# Nanobody variants against a bacterial URI domain protein

The target is a bacterial putative endonuclease containing a URI domain.

Target sequence: MAAMAAAKSDVWFVYVARCADRTLYTGIARDVATRIAQHDAGKGARYTRGRGPLVVCAVRRCKSKTEALRLEIAVKKLPREEKEVLHDARRFRALARKLESERTQPKARARSKMKA

Starting nanobody, numbered sequentially along the chain: EVQLVESGGGLVQPGGSLRLSCAASGFTSGNVIYSWVRQAPGKGLEWVAVIVESNGYTDYVDSVKGRFTISRDNAKKSLYLQMNSLRAEDTAVYYCARKELKITDDYFEQRMVRGQGTLVTVSS

However plausible they seem, all structures and binding effects described here are computed, not measured.

## CDR contacts with the target's helices and strands

What does V50→L/I103→V/D106→S do to the starting nanobody, our first template?

Prediction: The combination is computed to be unfavorable. In CDR2, L50 rests against target A37 just as valine does. In CDR3, the shorter V103 keeps target F13 and V59 but loses V32, while S106 trades a salt bridge with target R93 for a faint touch on A89. The cost cannot be assigned to any single mutation.

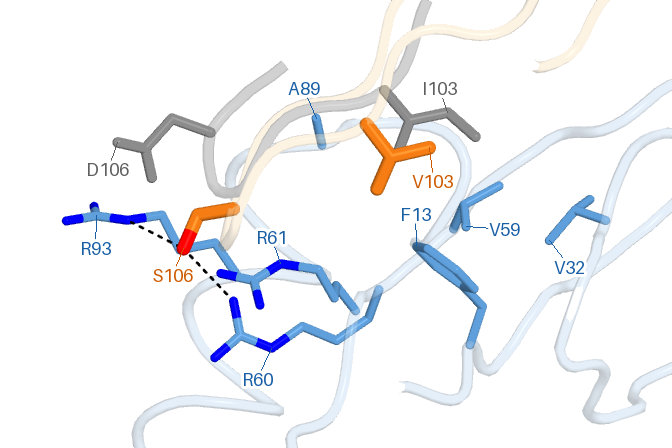
I103→V/D106→S near target F13, V32, V59, A89 and R93, with old side chains gray, new ones orange and target residues blue. Only one of the repeated predictions is pictured each time, with dashes for its possible hydrogen bonds; only those that persist from model to model count as bonds in the text.

How does the binder respond to V52→I/Y57→I/K99→T?

Prediction: This variant is computed to be strongly unfavorable. In the template, V52 and Y57 of CDR2 cover target A33, T34, A37 and Q38, while K99 of CDR3 pairs with target D40 and hydrogen bonds to the L54 backbone. The variant has no reliable modelled placement. Threonine lacks lysine's reach and charge, but the CDR2 mutations may matter too.

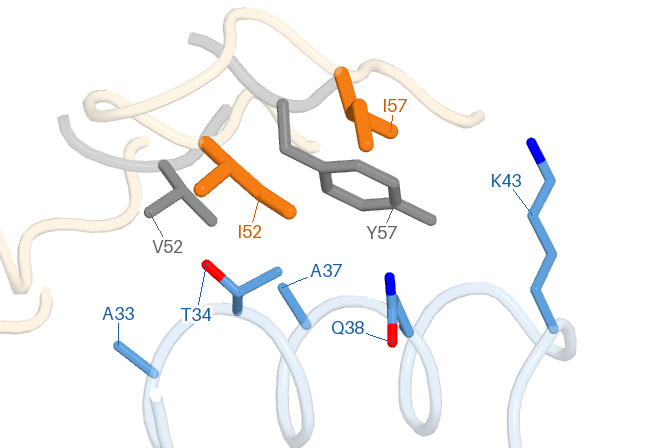
Y57→I and V52→I beside target A33, T34, A37 and Q38.

What follows from Y57→R in CDR2?

Prediction: Arginine is computed to be unfavorable. Tyrosine lies along the target helix at T34, A37 and Q38, whereas arginine only grazes T34 and Q38. A flexible, charged side chain probably covers this surface less well than a largely nonpolar one.

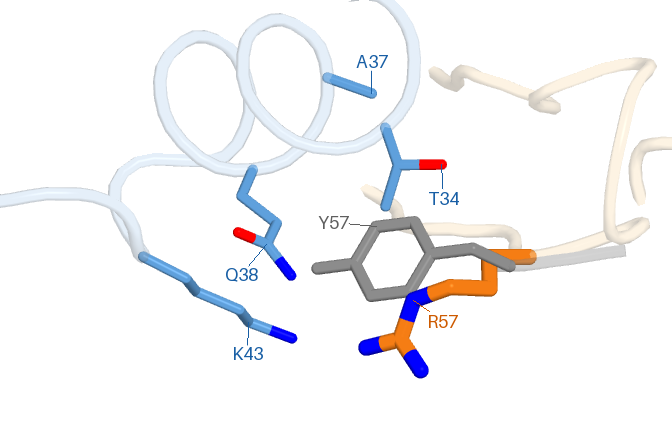
Y57→R with target T34, A37, Q38 and K43.

What is the effect of I33→Y/V52→I/D105→S, which spans all three CDRs?

Prediction: The effect is computed to be strongly unfavorable. The template's I33 meets target A33 and I36, and its V52 also meets A33. Binder D105 forms a salt bridge with target R61 and a backbone hydrogen bond with R60. No dependable complex emerges for the variant, so crowding at the helix and loss of the charge pair are only possible explanations.

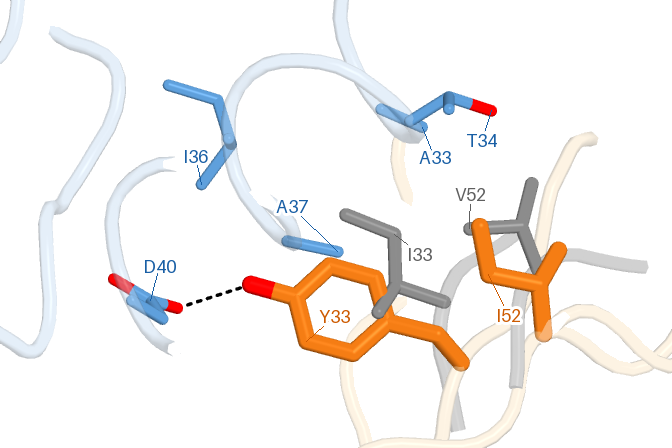
I33→Y and V52→I near target A33, T34, I36 and A37.

Does N55→Q in CDR2 change predicted binding?

Prediction: It is computed to be neutral, and the template keeps N55. Asparagine hydrogen bonds to target T34, while the longer glutamine bonds to and leans against target D31. One polar contact seems to substitute for another.

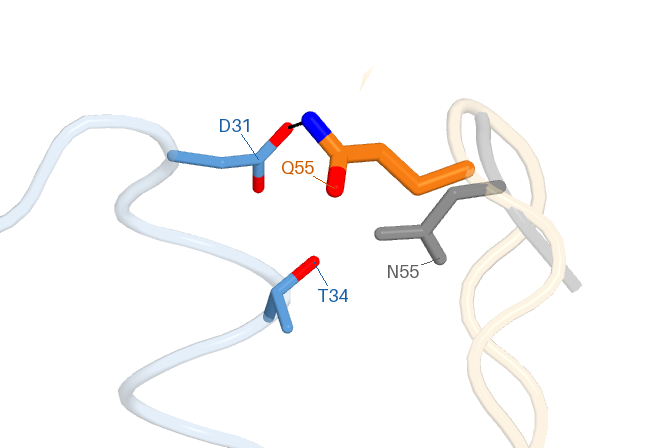
N55→Q with target D31 and T34.

What about K102→R in CDR3?

Prediction: This exchange is computed to make little difference and is not retained. Neither side chain holds a lasting contact with the target, which probably explains why either positive residue serves.

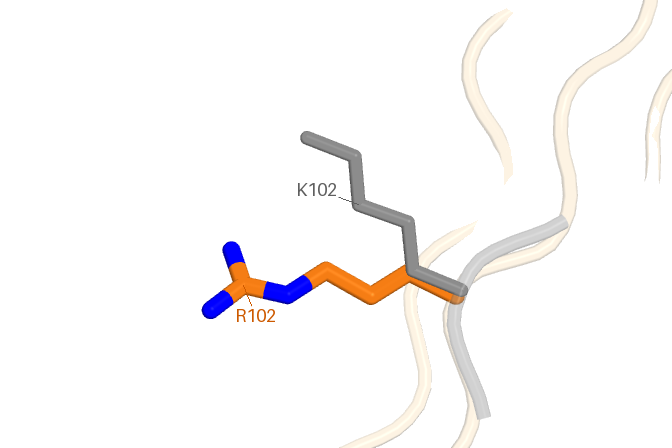
K102→R, with no target residue near enough to be drawn.

How does L101→T in CDR3 fare?

Prediction: Threonine is computed to be strongly unfavorable. Leucine nestles against target V32 and A33, and without it the binder cannot be placed with confidence. The smaller, more polar threonine presumably fails to cover this hydrophobic patch.

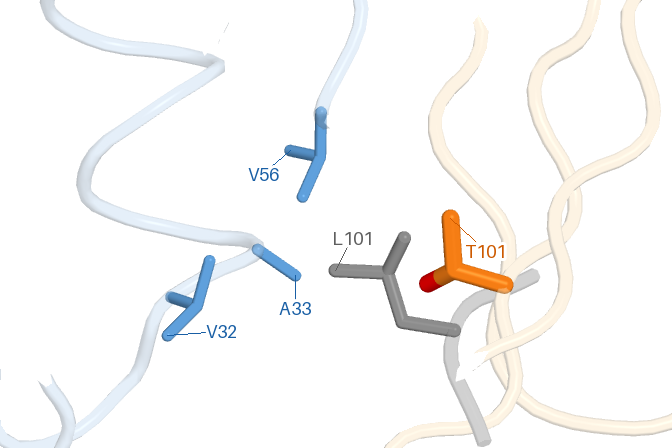
L101→T near target V32, A33 and V56.

## Around target K43 and R93

What happens with D59→G in CDR2?

Prediction: The mutation is computed to be neutral, so D59 stays. Aspartate contacts target A41 and forms a salt bridge with K43, while glycine merely brushes A41. The charge pair appears to add little, perhaps because water satisfies these charges about as well.

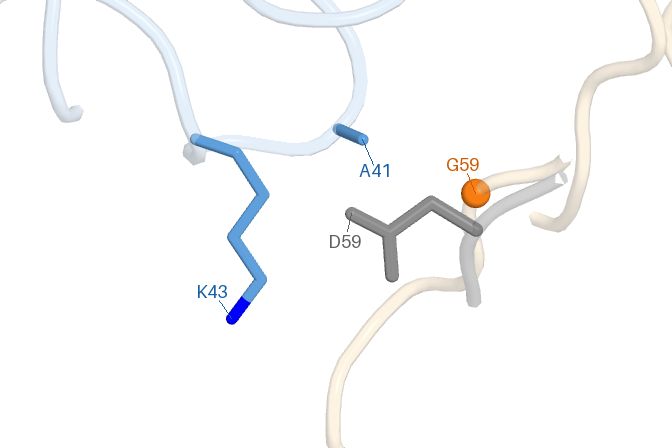
D59→G beside target A41 and K43.

And with D106→V in CDR3?

Prediction: Valine is computed to be neither favorable nor unfavorable, and the template is unchanged. The salt bridge with target R93 gives way to glancing contacts with A89 and R93. That bridge looks dispensable, which suggests that its loss alone does not explain the result of V50→L/I103→V/D106→S.

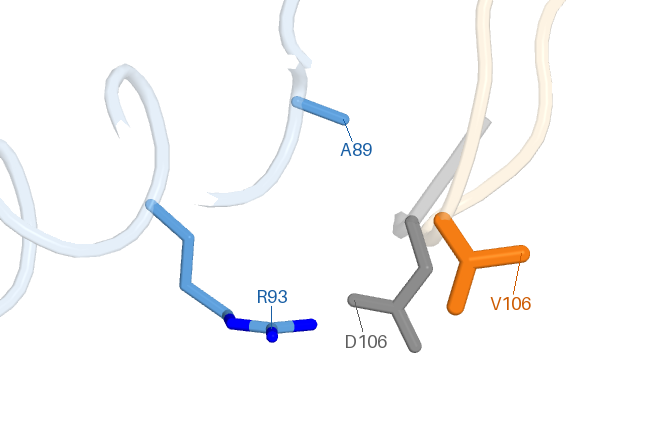
D106→V beside target A89 and R93.

## The target's V55–V59 strand and neighboring helix

What does F108→V do in CDR3?

Prediction: It is computed to be favorable, and V108 enters the template. Both side chains lie against target V56, C57, A58 and V59. New contacts appear elsewhere: binder N31 meets target A33, binder Y60 makes a backbone hydrogen bond to target K43, and the backbones of binder D105 and target R61 bond together. Binder Y57 loses target A37. The compact valine may let the whole nanobody settle differently while still covering the strand.

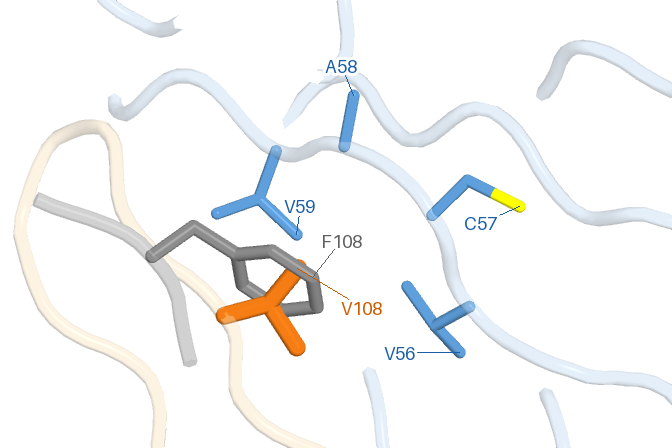
F108→V against target V56, C57, A58 and V59.

On this template, what comes of L101→I?

Prediction: The swap is computed to be neutral and is set aside. Leucine here touches target A33 and V56, and isoleucine touches A33 and I36. Hydrogen bonds from binder N55, Y60 and D105 to target D31, K43 and R61, respectively, disappear. Taken with the threonine variant, this suggests that hydrophobic bulk matters more at position 101 than exact branching.

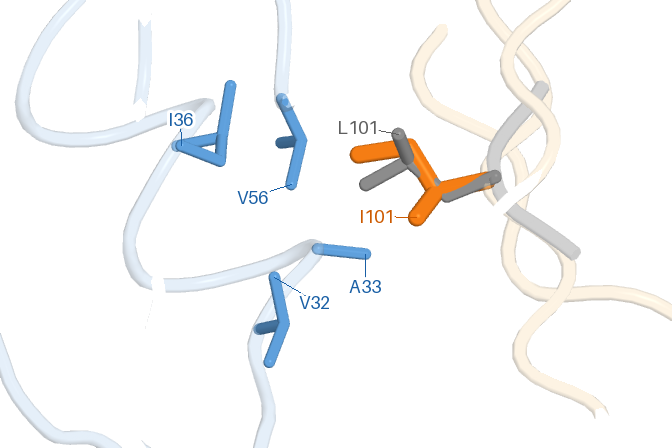
L101→I among target V32, A33, I36 and V56.

## CDR2 and the helix face

How does V52→W affect the binder?

Prediction: Tryptophan is computed to be strongly unfavorable. The template's valine only skims target A33, T34 and A37, and the variant finds no convincing bound arrangement. Light contact need not mean spare room: the large indole ring probably cannot fit so close to the helix.

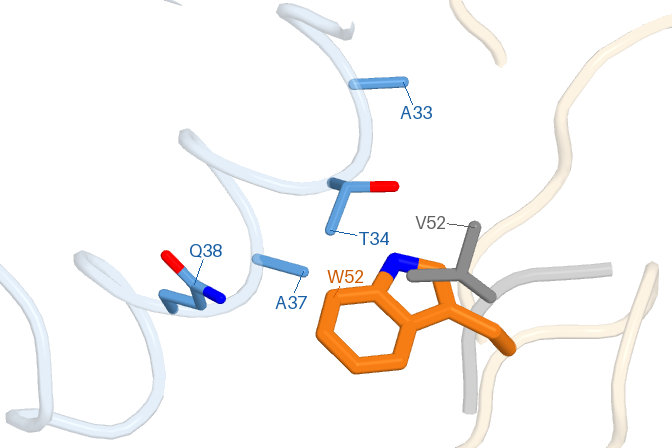
V52→W near target A33, T34, A37 and Q38.

What does Y57→I do by itself?

Prediction: This variant is computed to be on a par with the template, which keeps Y57. Isoleucine preserves the contact with target T34 but not Q38. Binder V50 gains target A41, and binder D59 loses its salt bridge to target K43. An aromatic ring seems unnecessary here, with a nonpolar replacement apparently tolerated better than arginine.

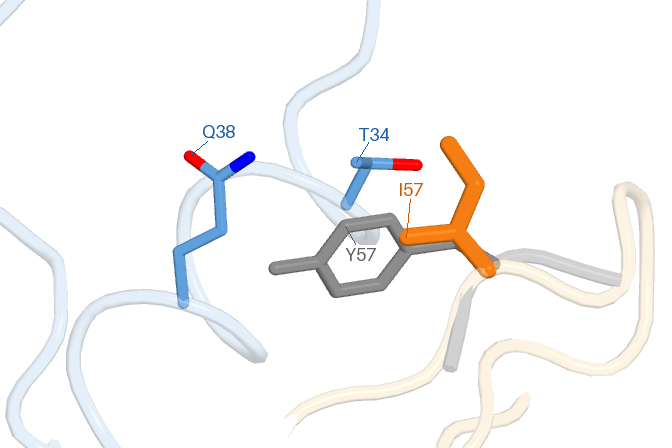
Y57→I with target T34 and Q38.

What is the result of D59→F?

Prediction: Phenylalanine is computed to be favorable and joins V108 in the template. Aspartate pairs with target K43, whereas the ring lies across target T34, A37 and Q38. Binder V50 picks up target A41, and binder Y57 gives up target Q38. Since glycine at position 59 is neutral on the earlier template, the gain probably comes from covering the helix more than from removing the charge.

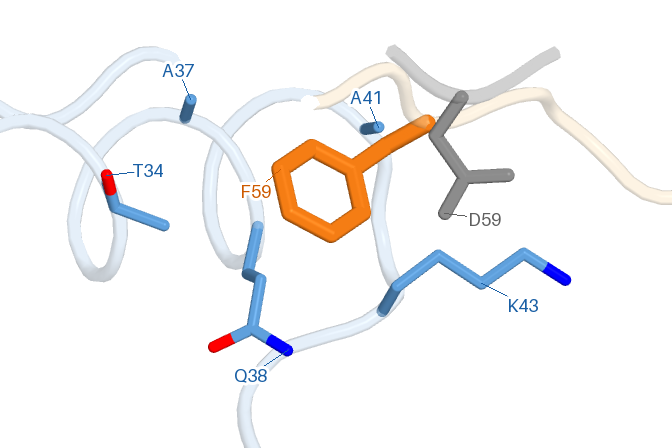
D59→F with target T34, A37, Q38, A41 and K43.

## CDR3 and the loops around it

How does D106→P in CDR3 fare?

Prediction: Proline is computed to be strongly unfavorable. Aspartate contacts target A89 and pairs with R93. Proline instead sits by target C57 and E84, with a backbone hydrogen bond to target R18. Binder I103 loses target F13, and binder D105 loses its contacts with target R61. Because valine is tolerated earlier, the likely problem is that proline restricts the backbone and redirects the loop.

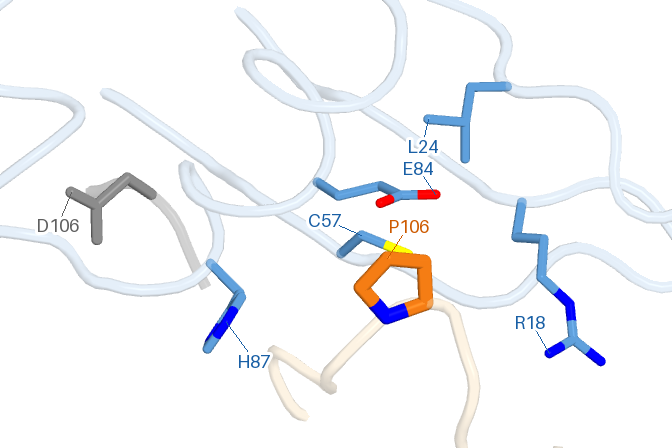
D106→P, with the old binder laid onto the new pose, near target R18, C57 and E84.

What does N31→D/L101→I/Q110→D do across CDR1 and CDR3?

Prediction: Together these mutations are computed to be favorable, and all pass into the template. Binder D31 rests more fully on target A33 than asparagine does, despite the like charge of target D31 nearby. I101 keeps target A33 and exchanges V56 for I36. D110 retains target V55 and the hydrogen bond to the V56 backbone, adds packing against V56, and drops the bond to the L54 backbone. Elsewhere, binder D105 loses contacts with target R61, and binder D106 with target A89.

These mixed changes do not clearly explain the gain. L101→I alone is neutral on an earlier template, and neither aspartate is tested separately.

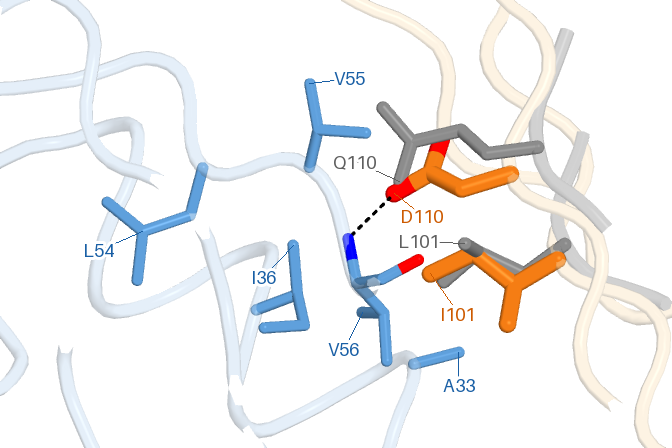
Q110→D and L101→I with target A33, I36, L54, V55 and V56.

What follows from D31→F in the binder's CDR1?

Prediction: The mutation is computed to be strongly unfavorable. Phenylalanine still meets target A33 and removes the like-charge pairing with target D31, while binder I103 loses target V32. The contacts do not account for so large a penalty, though the ring may be too bulky for this site.

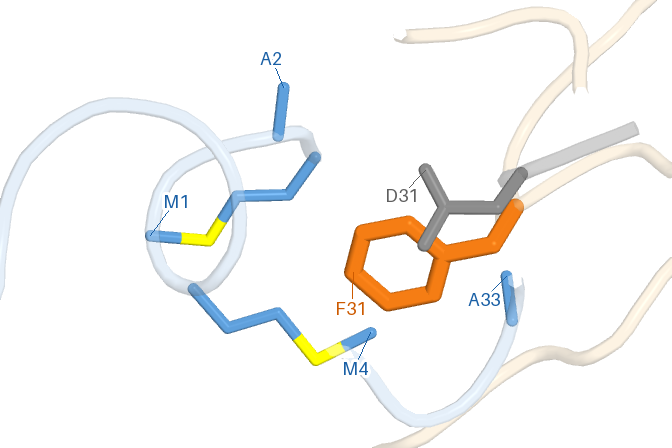
Binder D31→F near target M1, A2, M4 and A33.

How does F59→D/K99→R/Y107→T compare with the template?

Prediction: The set is computed to be unfavorable and is not adopted. Binder position 59 leaves target T34, A37 and Q38 for A41 and a salt bridge with K43. In CDR3, R99 keeps the hydrogen bond to the target L54 backbone and trades contact with I36 for a salt bridge with D40. T107 grazes target V59, where tyrosine has no steady partner.

Elsewhere, binder Y57 gains target A37 and Q38, framework W47 shifts from target P53 to A41, and framework D62 loses its salt bridge with target K43. Losing the F59 ring is a plausible cause, given the earlier D59→F result, but the other mutations are not isolated.

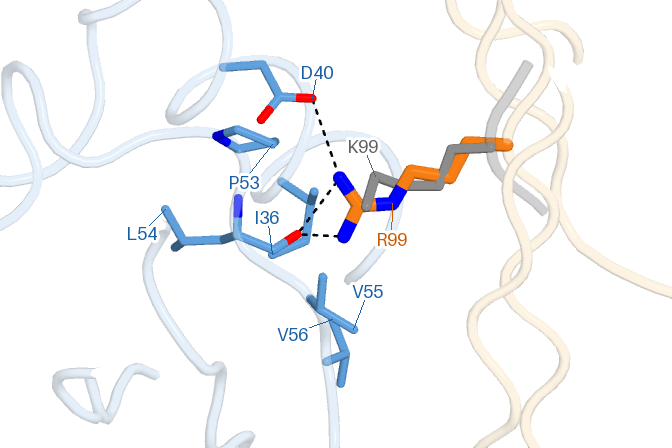
K99→R near target I36, D40, P53 and L54.

## The whole interface

The best design carries N31→D/D59→F/L101→I/F108→V/Q110→D. Relative to the start it is computed to be strongly favorable, and its interface is predicted with confidence.

Its sequence: EVQLVESGGGLVQPGGSLRLSCAASGFTSGDVIYSWVRQAPGKGLEWVAVIVESNGYTFYVDSVKGRFTISRDNAKKSLYLQMNSLRAEDTAVYYCARKEIKITDDYVEDRMVRGQGTLVTVSS

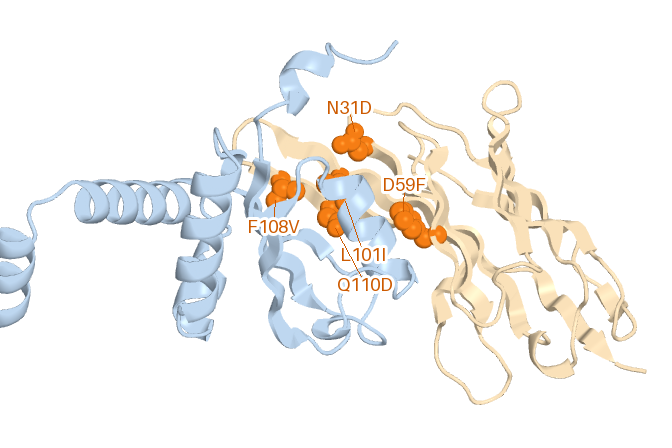
The whole final complex, with the target pale blue, the binder pale orange and side chains that differ from the start as orange spheres.

The predictions favor a binder that covers the target's V32–Q38 helix surface with well-fitted, mostly nonpolar side chains. Binder I33, V50, V52 and Y57 line this face, along with an aromatic ring at 59 and leucine or isoleucine at 101. Binder I103 spans target V32 and V59. On the target's V55–V59 strand, compact valine is preferred to phenylalanine at binder position 108.

Polar contacts complete the modelled interface. Binder K99 and D110 hydrogen bond to the target backbone at L54 and V56, binder N55 bonds to target T34, and framework Y60 and D62 engage target K43. The aspartates at binder positions 31 and 110 are supported as part of a combination, while salt bridges from 59 and 106 appear dispensable.

In the binder, the predictions argue against tryptophan at 52, phenylalanine at 31, threonine at 101, proline at 106 and, less strongly, arginine at 57.